# Reading an antibody interface on an ACT domain

A tyrosine on one of the target's strands lies between two antibody chains, in a site spanning strands, loops and a helix. The target is an ACT domain-containing protein from Thermoproteota, possibly one domain of it.

Target: MAAQGIGIYVIEVSAFNGMDAIMRLSNMARRAKLEYRNISASFDGRVVRMRIEAVGEEKEVRWLAAKMERMPEVYAVAAKRLS

Starting antibody Fv: VH: QVQLQESGPGLVKPSETLSLTCTVSGGSISSGKDFWGWIRQPPGKGLEWIGSISHRGYTAYNPSLKSRVTISVDTSKNQFSLKMNSMTAADTAVYYCARAVLYLIPGPGLRFVHAFAYWGQGTLVTVSS VL: QSALTQPPSVSGAPGQRVAISCTGSSATIGDFNPVHWYQQLPRTAPKLLIYGNSNRPSGVPDRFSGSQSGTSASLVITGLQPEDEADYFCQSSESLGLIQVFGTGTKVTVL

Structure prediction before any mutation:
């Protein structure tokens, strides 16, 4: 199935270059056609994991996750439907 | 068709530095978003990840080894290397280089994961006086 | 650093089912810390068998399956064959996916 309608998703993305990565990831998230419930970040040394709770269409979540994965600093990306 | 081959000395004296090179053929280190790793296995024992490197030079190291390990990449030679200082008898092992390939996991949502899909044949390094 | 715990050995007769557990913690196994499995035949390099908890690379028979629940993962071999006699290692990550961690290894014996 292509689209699942509107859902609640969590996106987690892990990257090198901590704060610089957060800035670029946030800019990508701002451009997506999604509504955001929560955005948080956790640091471990020079790496960061950014967690994004978004409401919207699955295809837009997939687009955002794929866009983030193409960043050189990003080494892990996952998106999961919550509801 | 990617192939990896370890090269370097098979015998290292205690306290000296191990230097290994992995030569990659059948594909380019600089294409894609793969990680290039070193994993070792003492004879008769399990696998221990040493560290990994991206083609852009981002590194990650096993915390228990980090103080004495350096991994580097030379994309022009399509090679990546391991240096490990202060070798002891406990470091005797088969050393593998490996390619952690980026996979897209099918299903609802989207997940990109790295898994070590390609391995070299391994090279035994013995630490002995 | 955390290890992933596996039973040291399991055994089965040809045609039977065996299961190998991989036990971690919330730091090493969970929704965003997928588990991979490797088969290592005697005197050979490991081979990727399962990635992302349950996905088989091309060329891996469907009698190998993987799953993850809570902080544990499982590899199941059905229709056990003599060539399945090997060591099996799980692998996941910690520290926000940066640090790779292998399981302790399980020897599968075909009786």
């Amino acid at each position: 199935m292509a689209a699942q309608g509107i859902g609640i998703y969590v996106i987690e993305v892990s990257a090198f270059n901590g704060m610089d990565a957060i800035m670029r990831l946030s800019n990508m998230a701002r451009r997506a056609k999604l509504e955001y419930r929560n955005i948080s970040a956790s640091f471990d040394g020079r790496v960061v994991r950014m967690r994004i709770e978004a409401v919207g269409e699955e295809k837009e979540v997939r687009w955002l996750a794929a866009k983030m994965e193409r960043m050189p600093e990003v080494y892990a990306v996952a998106a999961k439907r919550l509801s | 068709q990617v192939q990896l081959q370890e090269s370097g000395p098979g015998l290292v004296k205690p306290s000296e530095t191990l230097s290994l090179t992995c030569t990659v053929s059948g594909g380019s280190i600089s294409s894609g978003k793969d990680f290039w790793g070193w994993i070792r296995q003492p004879p008769g024992k399990g696998l221990e990840w040493i560290g990994s490197i991206s083609h852009r030079g981002y590194t990650a190291y096993n915390p228990s080894l980090k103080s004495r390990v350096t991994i580097s990449v030379d994309t022009s030679k399509n090679q990546f290397s391991l240096k490990m200082n202060s070798m002891t008898a406990a470091d005797t092992a088969v050393y593998y280089c490996a390619r952690a390939v980026l996979y897209l996991i099918p299903g609802p949502g989207l997940r990109f994961v790295h898994a070590f899909a390609y391995w070299g044949q391994g090279t035994l390094v013995t630490v002995s006086s | 650093q955390s290890a992933l715990t596996q039973p040291p050995s399991v055994s089965g007769a040809p045609g039977q089912r065996v299961a190998i557990s991989c036990t971690g913690s919330s730091a090493t196994i969970g929704d965003f810390n997928p588990v991979h499995w490797y088969q290592q035949l005697p005197r050979t390099a490991p081979k990727l068998l399962i990635y992302g908890n349950s996905n088989r690379p091309s060329g891996v028979p469907d009698r190998f399956s993987g799953s993850q629940s809570g902080t544990s993962a499982s590899l199941v071999i059905t229709g056990l064959q003599p060539e399945d006699e090997a060591d099996y290692f799980c692998q996941s990550s910690e520290s926000l996916g940066l640090i790779q961690v292998f399981g302790t290894g399980t020897k599968v014996t075909v009786l």

All structures and outcomes here come from computer prediction, and none is measured. Numbering runs sequentially along each chain. Antibody residues are marked heavy-chain or light-chain; unmarked residues are the target's.

## Variant 1

Q: Heavy-chain phenylalanine 35 to tyrosine and phenylalanine 112 to lysine accompany light-chain phenylalanine 32 to isoleucine and leucine 96 to glutamine. The originals touch, respectively, Phe16/Tyr75, Ala66/Glu69/Val77, Glu12/Ala78 and Asp44/Val48/Arg49. Predicted gain, loss or wash?

A: A large loss. No reliable pose emerges, so no single replacement can be blamed.

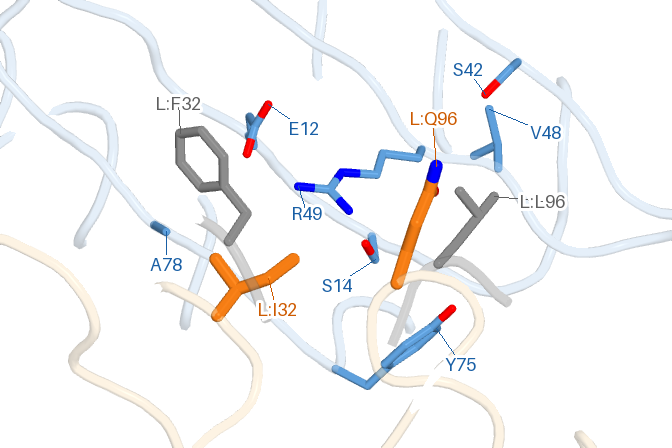
Light-chain leucine 96 to glutamine and phenylalanine 32 to isoleucine near Glu12, Arg49 and Tyr75, with old side chains gray, new ones orange and target residues blue. In every panel, a dashed line is a polar contact in that particular model; a bond that most other predictions lack is treated as absent in the text.

## Variant 2

Q: Heavy-chain Arg56 rests on Pro72, and heavy-chain Phe112 on Ala66, Glu69 and Val77. Would arginine 56 to serine plus phenylalanine 112 to tyrosine hurt predicted binding?

A: No, it should help, and both carry forward. Serine only grazes Pro72, while tyrosine keeps the backbone hydrogen bond to Val77 and adds Ala65. Broader helix coverage may outweigh a lost bond from light-chain Ser95 to Asp44.

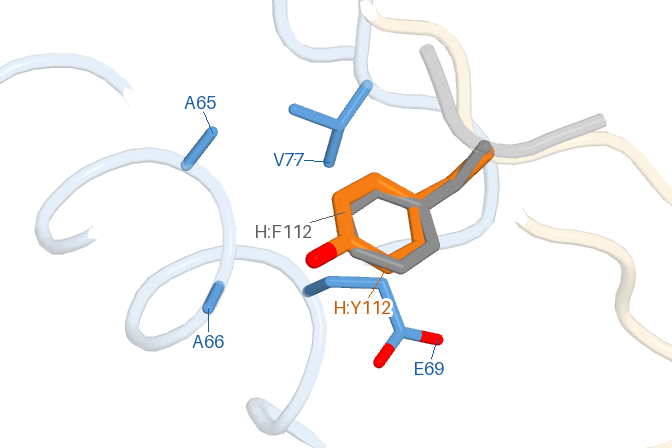
Heavy-chain phenylalanine 112 to tyrosine beside Ala65, Ala66, Glu69 and Val77.

## Variant 3

Q: Heavy-chain leucine 102 to phenylalanine joins light-chain aspartate 31 to serine, serine 95 to isoleucine and leucine 96 to lysine. The originals respectively touch Glu69, pair with Lys80, skim Asp44 and pack against Arg49. Is binding predicted to be tighter than for the best design so far?

A: No, far weaker, with no dependable pose. Placing lysine near the positive Arg49 could contribute.

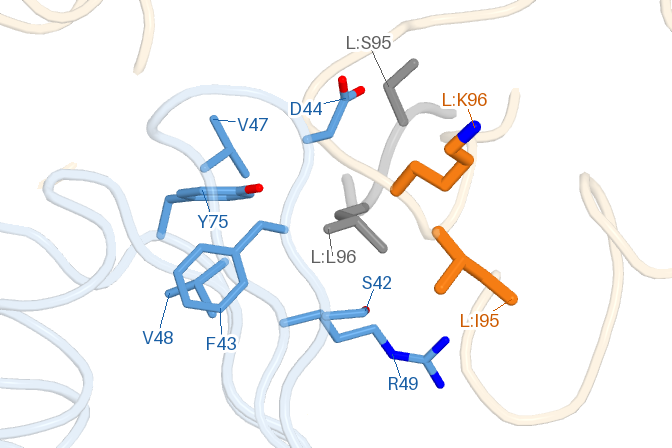
Light-chain leucine 96 to lysine and serine 95 to isoleucine near Asp44 and Arg49.

## Variant 4

Q: Heavy-chain Lys33 forms a salt bridge with Glu69 and hydrogen-bonds to the backbone of Glu69, Met71 and Val74; heavy-chain Tyr112 covers the helix. Label lysine 33 to asparagine plus tyrosine 112 to leucine as a predicted gain, loss or neutral.

A: A large loss, and the pose is uncertain. Asparagine lacks lysine's reach and charge, and leucine lacks a ring; either may matter.

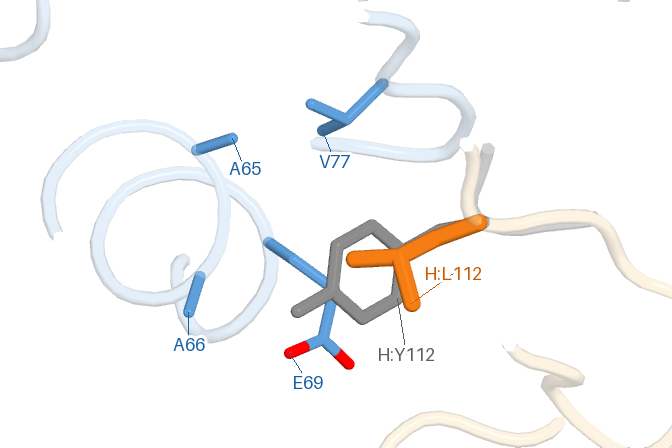
Heavy-chain tyrosine 112 to leucine beside Ala65, Ala66, Glu69 and Val77.

## Variant 5

Q: Heavy-chain lysine 33 to methionine, phenylalanine 35 to alanine and arginine 111 to asparagine join light-chain leucine 98 to aspartate. The lysine pairs with Glu69, the arginine brushes Ala78, and the others contact Phe16 and Tyr75. Predicted gain, loss or wash?

A: A large loss, without a trustworthy pose. Methionine cannot supply lysine's hydrogen bonds, and the target's aromatic patch probably loses its nonpolar cover.

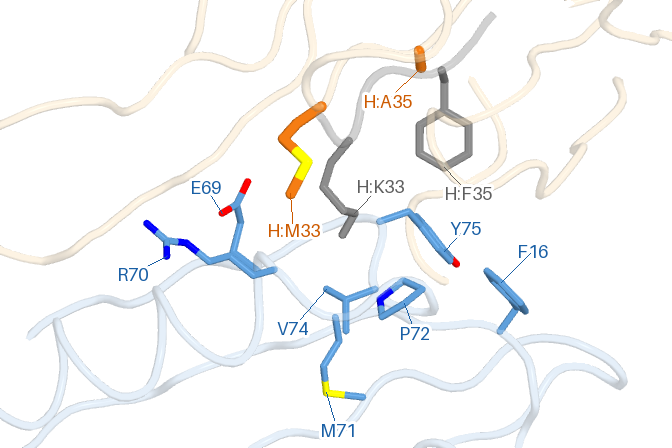
Heavy-chain lysine 33 to methionine and phenylalanine 35 to alanine near Phe16, Glu69 and Tyr75.

## Variant 6

Q: Would heavy-chain leucine 110 to glycine and tyrosine 112 to histidine, with light-chain leucine 98 to isoleucine, hurt? The originals touch Arg62, Ala65/Ala66/Glu69/Val77 and Phe16/Val47/Tyr75, respectively.

A: Yes, they are predicted to hurt. Isoleucine keeps its partners, but glycine loses Arg62 and histidine packs only against Glu69. Their backbone bonds survive, suggesting that side-chain packing matters too.

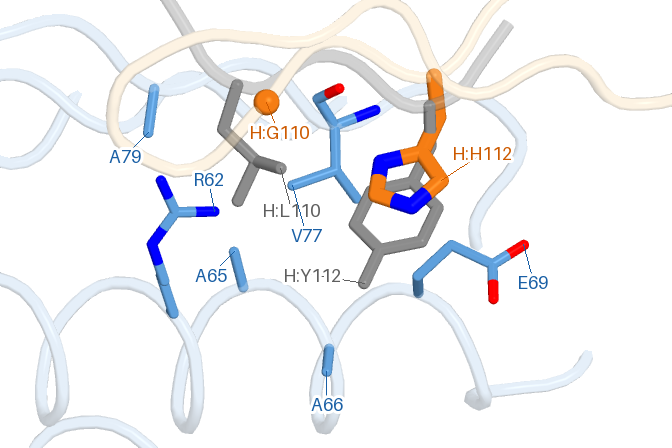
Heavy-chain tyrosine 112 to histidine and leucine 110 to glycine near Arg62 and Glu69.

## Variant 7

Q: Heavy-chain Tyr112 lies along the helix, and light-chain Leu96 bonds through its backbone to Ser14, Arg49 and Tyr75. Is binding predicted to tighten with tyrosine 112 to arginine and leucine 96 to phenylalanine?

A: No, it weakens. Arginine gains a Glu69 salt bridge but loses the alanines and Val77. Phenylalanine reaches Ser42 and Phe43 but drops the Ser14 and Arg49 bonds. The new contacts apparently fail to compensate.

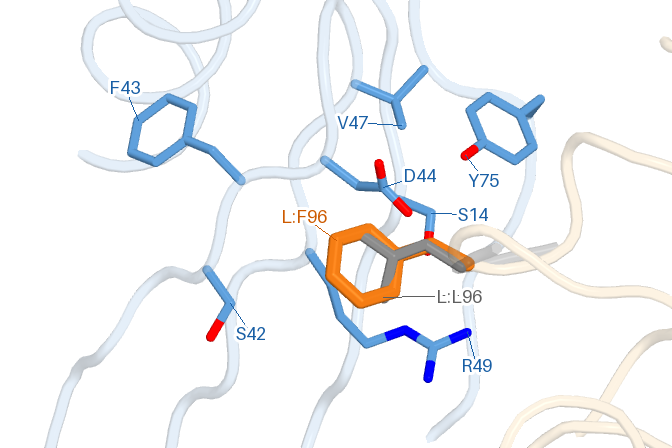
Light-chain leucine 96 to phenylalanine near Ser14, Ser42, Phe43 and Arg49.

## Variant 8

Q: Heavy-chain proline 106 to leucine and phenylalanine 116 to isoleucine join light-chain phenylalanine 32 to glycine. The proline grazes Arg62, heavy-chain Phe116 has no stable target contact, and light-chain Phe32 touches Glu12 and Ala78. Predicted gain, loss or neutral?

A: Gain, and all three carry forward. None of the new residues touches the target steadily, while light-chain Asp31 switches from Lys80 to Arg49. The contacts leave this improvement unexplained.

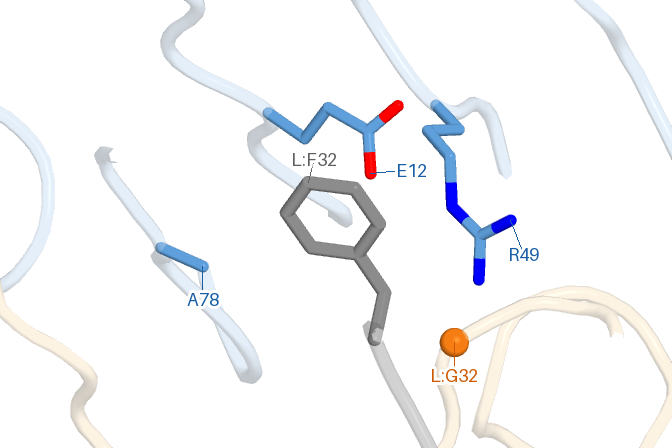
Light-chain phenylalanine 32 to glycine near Glu12, Arg49 and Ala78.

## Variant 9

Q: Light-chain Asp31 now pairs with Arg49, and light-chain Gly32 has no lasting contact. Are aspartate 31 to glutamate and glycine 32 to phenylalanine a predicted gain, loss or wash?

A: Loss. Glutamate pairs with Lys80, and the ring regains Glu12 and Ala78. These plausible contacts offer no clear reason for the decline.

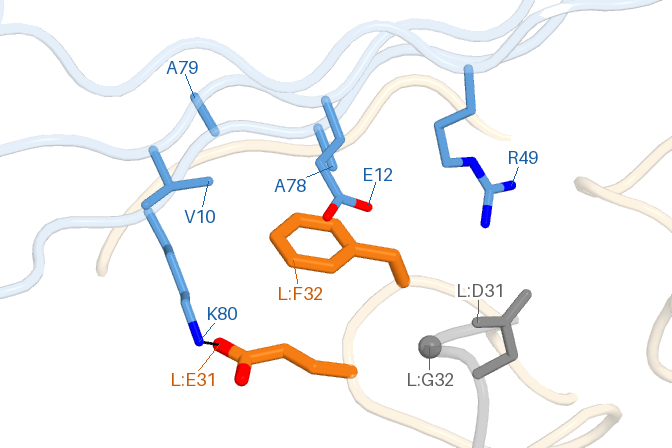
Light-chain glycine 32 to phenylalanine and aspartate 31 to glutamate near Glu12, Ala78 and Lys80.

## Variant 10

Q: Would heavy-chain tyrosine 58 to asparagine and arginine 111 to leucine, with light-chain aspartate 31 to serine and leucine 96 to glycine, hurt? The originals contact Phe16/Asn17/Pro72/Glu73, Ala78, Arg49 and Asp44/Val47/Val48/Arg49, respectively.

A: Yes, weaker binding is expected. The new leucine keeps Ala78, but asparagine retains only Phe16, serine loses the salt bridge and glycine hardly reaches the target. Shorter side chains probably surrender too much contact.

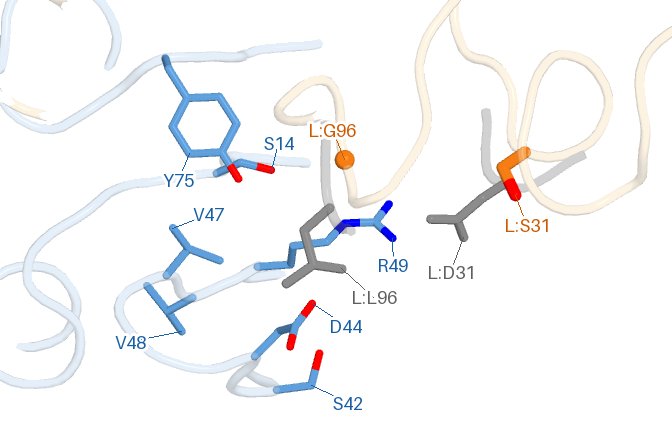
Light-chain leucine 96 to glycine and aspartate 31 to serine near Asp44, Val48 and Arg49.

## Variant 11

Q: Heavy-chain Gly109 skims Ala79 and Lys80, and heavy-chain Leu110 packs against Arg62, Ala65 and Ala79. Do glycine 109 to tryptophan and leucine 110 to isoleucine tighten predicted binding?

A: No, it is about as tight, and neither is kept. Tryptophan covers Ala78, Ala79 and Lys80, while isoleucine packs only against Arg62. The effects may cancel.

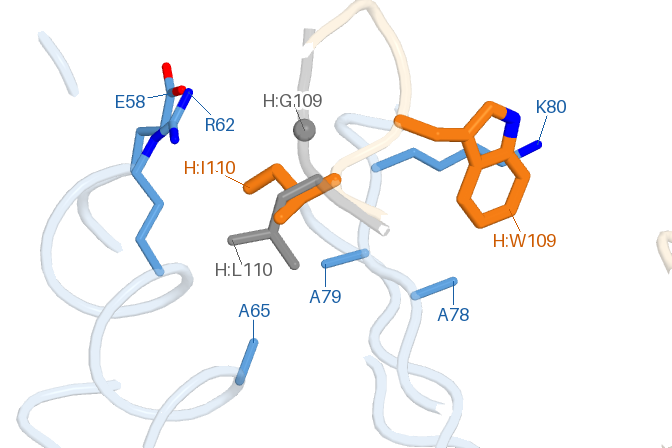
Heavy-chain leucine 110 to isoleucine and glycine 109 to tryptophan near Arg62, Ala79 and Lys80.

## Variant 12

Q: Heavy-chain alanine 60 to valine, leucine 110 to isoleucine and tyrosine 112 to phenylalanine join light-chain serine 95 to glycine. The alanine grazes Arg46, the serine grazes Asp44, and the others line the helix. Predicted gain, loss or neutral?

A: A large loss. Valine reaches Phe16 and phenylalanine keeps tyrosine's partners, but isoleucine packs less widely and heavy-chain Arg111 approaches Lys80. Repulsion may contribute, though the contacts hardly explain such a drop.

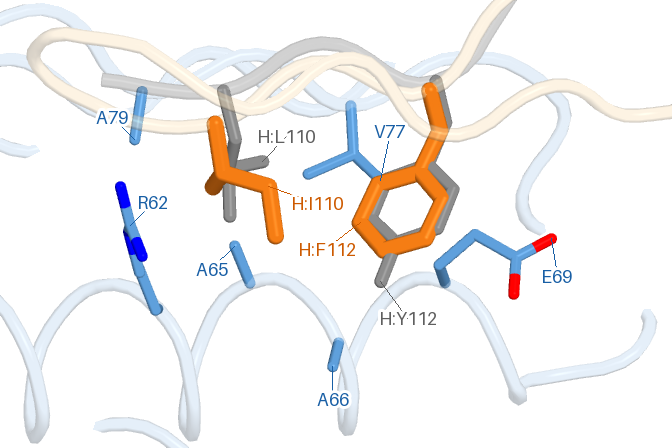
Heavy-chain tyrosine 112 to phenylalanine and leucine 110 to isoleucine near Arg62, Ala66 and Glu69.

## Variant 13

Q: Heavy-chain proline 108 to arginine and leucine 110 to methionine join light-chain aspartate 31 to leucine. The proline has no steady contact, the leucine touches Arg62/Ala65/Ala79, and the aspartate pairs with Arg49. Predicted gain, loss or wash?

A: Loss. Arginine brushes the positive Arg81, methionine packs only against Arg62, and the salt bridge disappears. Poorer charge matching is a plausible cause.

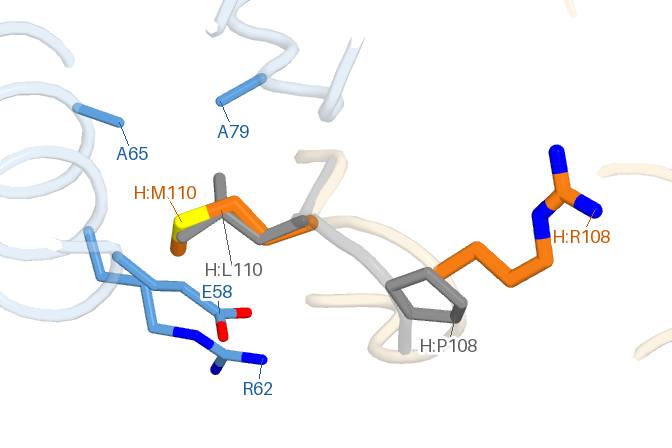
Heavy-chain leucine 110 to methionine and proline 108 to arginine near Arg62, Ala65 and Ala79.

## Variant 14

Q: Heavy-chain Tyr112 touches Ala66, Glu69 and Val77, and heavy-chain His114 skims Tyr75. Would tyrosine 112 to phenylalanine plus histidine 114 to glutamate hurt?

A: Yes, a large loss is predicted. The ring keeps its contacts, but glutamate sits near Glu69, suggesting repulsion. The missing hydroxyl could also matter.

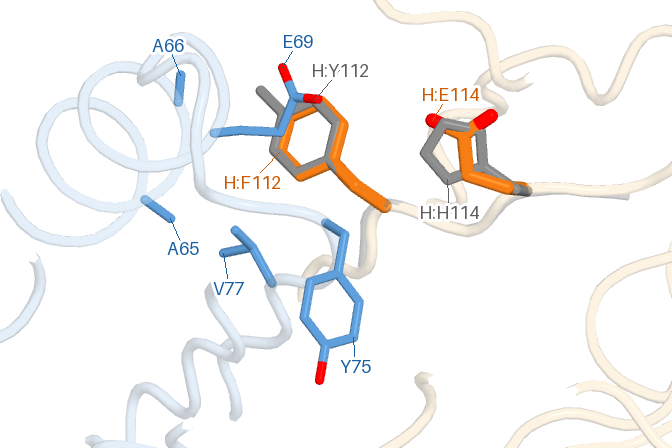
Heavy-chain tyrosine 112 to phenylalanine and histidine 114 to glutamate near Glu69 and Tyr75.

## Variant 15

Q: Heavy-chain glycine 109 to valine, leucine 110 to phenylalanine and arginine 111 to glutamine join light-chain glycine 32 to phenylalanine. The heavy-chain originals respectively skim Lys80, touch Arg62/Ala65/Ala79 and touch Ala78; the light-chain glycine has no steady partner. Is predicted binding tighter?

A: Yes, and all four carry forward. Valine packs against Lys80, heavy-chain Phe110 against Arg62 and Ala65, and glutamine against Ala78. Light-chain Phe32 spans Val10, Glu12 and Ala78 through Lys80, while light-chain Asp31 returns to Lys80. Wider packing and less positive charge near Lys80 may work together.

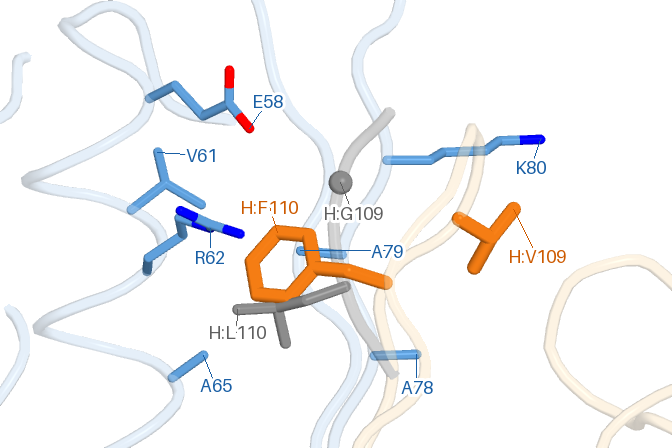
Heavy-chain leucine 110 to phenylalanine and glycine 109 to valine near Arg62, Ala65 and Lys80.

## Variant 16

Q: Heavy-chain Leu102 touches Glu69, and heavy-chain Gln111 touches Ala78. Label leucine 102 to glutamate plus glutamine 111 to valine as a predicted gain, loss or neutral.

A: Loss. Valine keeps Ala78, but glutamate crowds Glu69 with like charge, and heavy-chain Tyr112 loses Ala65 and Ala66 while regaining Val77. Repulsion again seems likely.

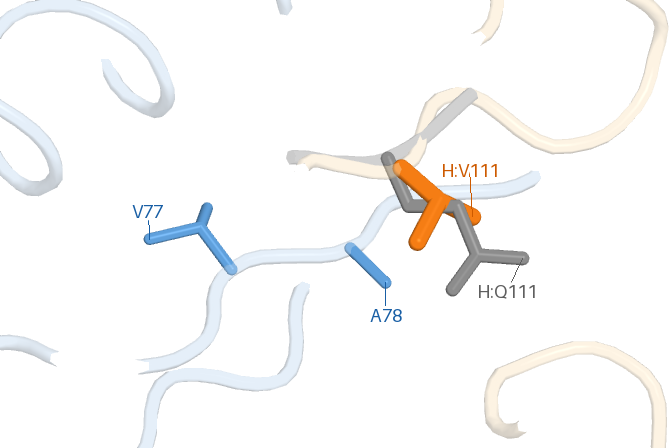
Heavy-chain glutamine 111 to valine beside Val77 and Ala78.

## What the target wants

Variant 15 is the overall best, predicted to bind far better than the start. It carries heavy-chain Ser56, Leu106, Val109, Phe110, Gln111, Tyr112 and Ile116, with the original light chain.

Final design: VH: QVQLQESGPGLVKPSETLSLTCTVSGGSISSGKDFWGWIRQPPGKGLEWIGSISHSGYTAYNPSLKSRVTISVDTSKNQFSLKMNSMTAADTAVYYCARAVLYLILGPVFQYVHAIAYWGQGTLVTVSS VL: QSALTQPPSVSGAPGQRVAISCTGSSATIGDFNPVHWYQQLPRTAPKLLIYGNSNRPSGVPDRFSGSQSGTSASLVITGLQPEDEADYFCQSSESLGLIQVFGTGTKVTVL

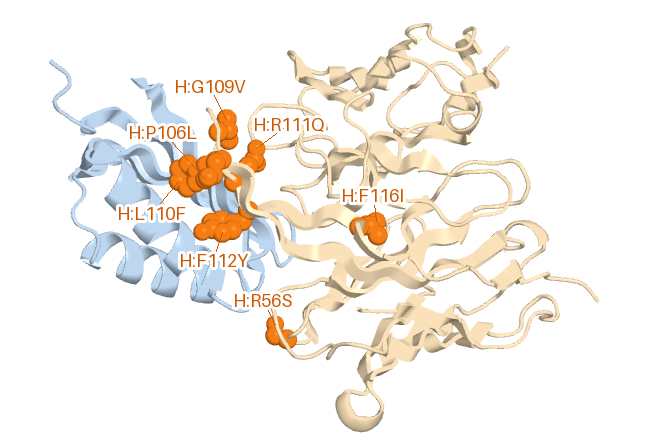
The final complex, with the target pale blue, the binder pale orange and side chains differing from the start as orange spheres.

Because replacements always come in groups, individual preferences remain inferences. The predictions favor heavy-chain Phe110 and Tyr112 laying their rings against the helix while their backbones bond to Ala79 and Val77. They favor nonpolar cover for Phe16 and Tyr75 from heavy-chain Phe35 and light-chain Leu98, with heavy-chain Tyr58 reaching Asn17 and light-chain Leu96 packed against Val48 and Arg49.

Polar anchors include heavy-chain Lys33, bonding to the backbone around Glu69, and light-chain Asp31, pairing with Lys80 or Arg49. The value of light-chain Phe32 appears to depend on its neighbours.

The predictions argue against acids near Glu69, positive charge near Arg49 or Lys80, losing the ring at heavy-chain 112, and shrinking heavy-chain 110 or light-chain 96 to glycine.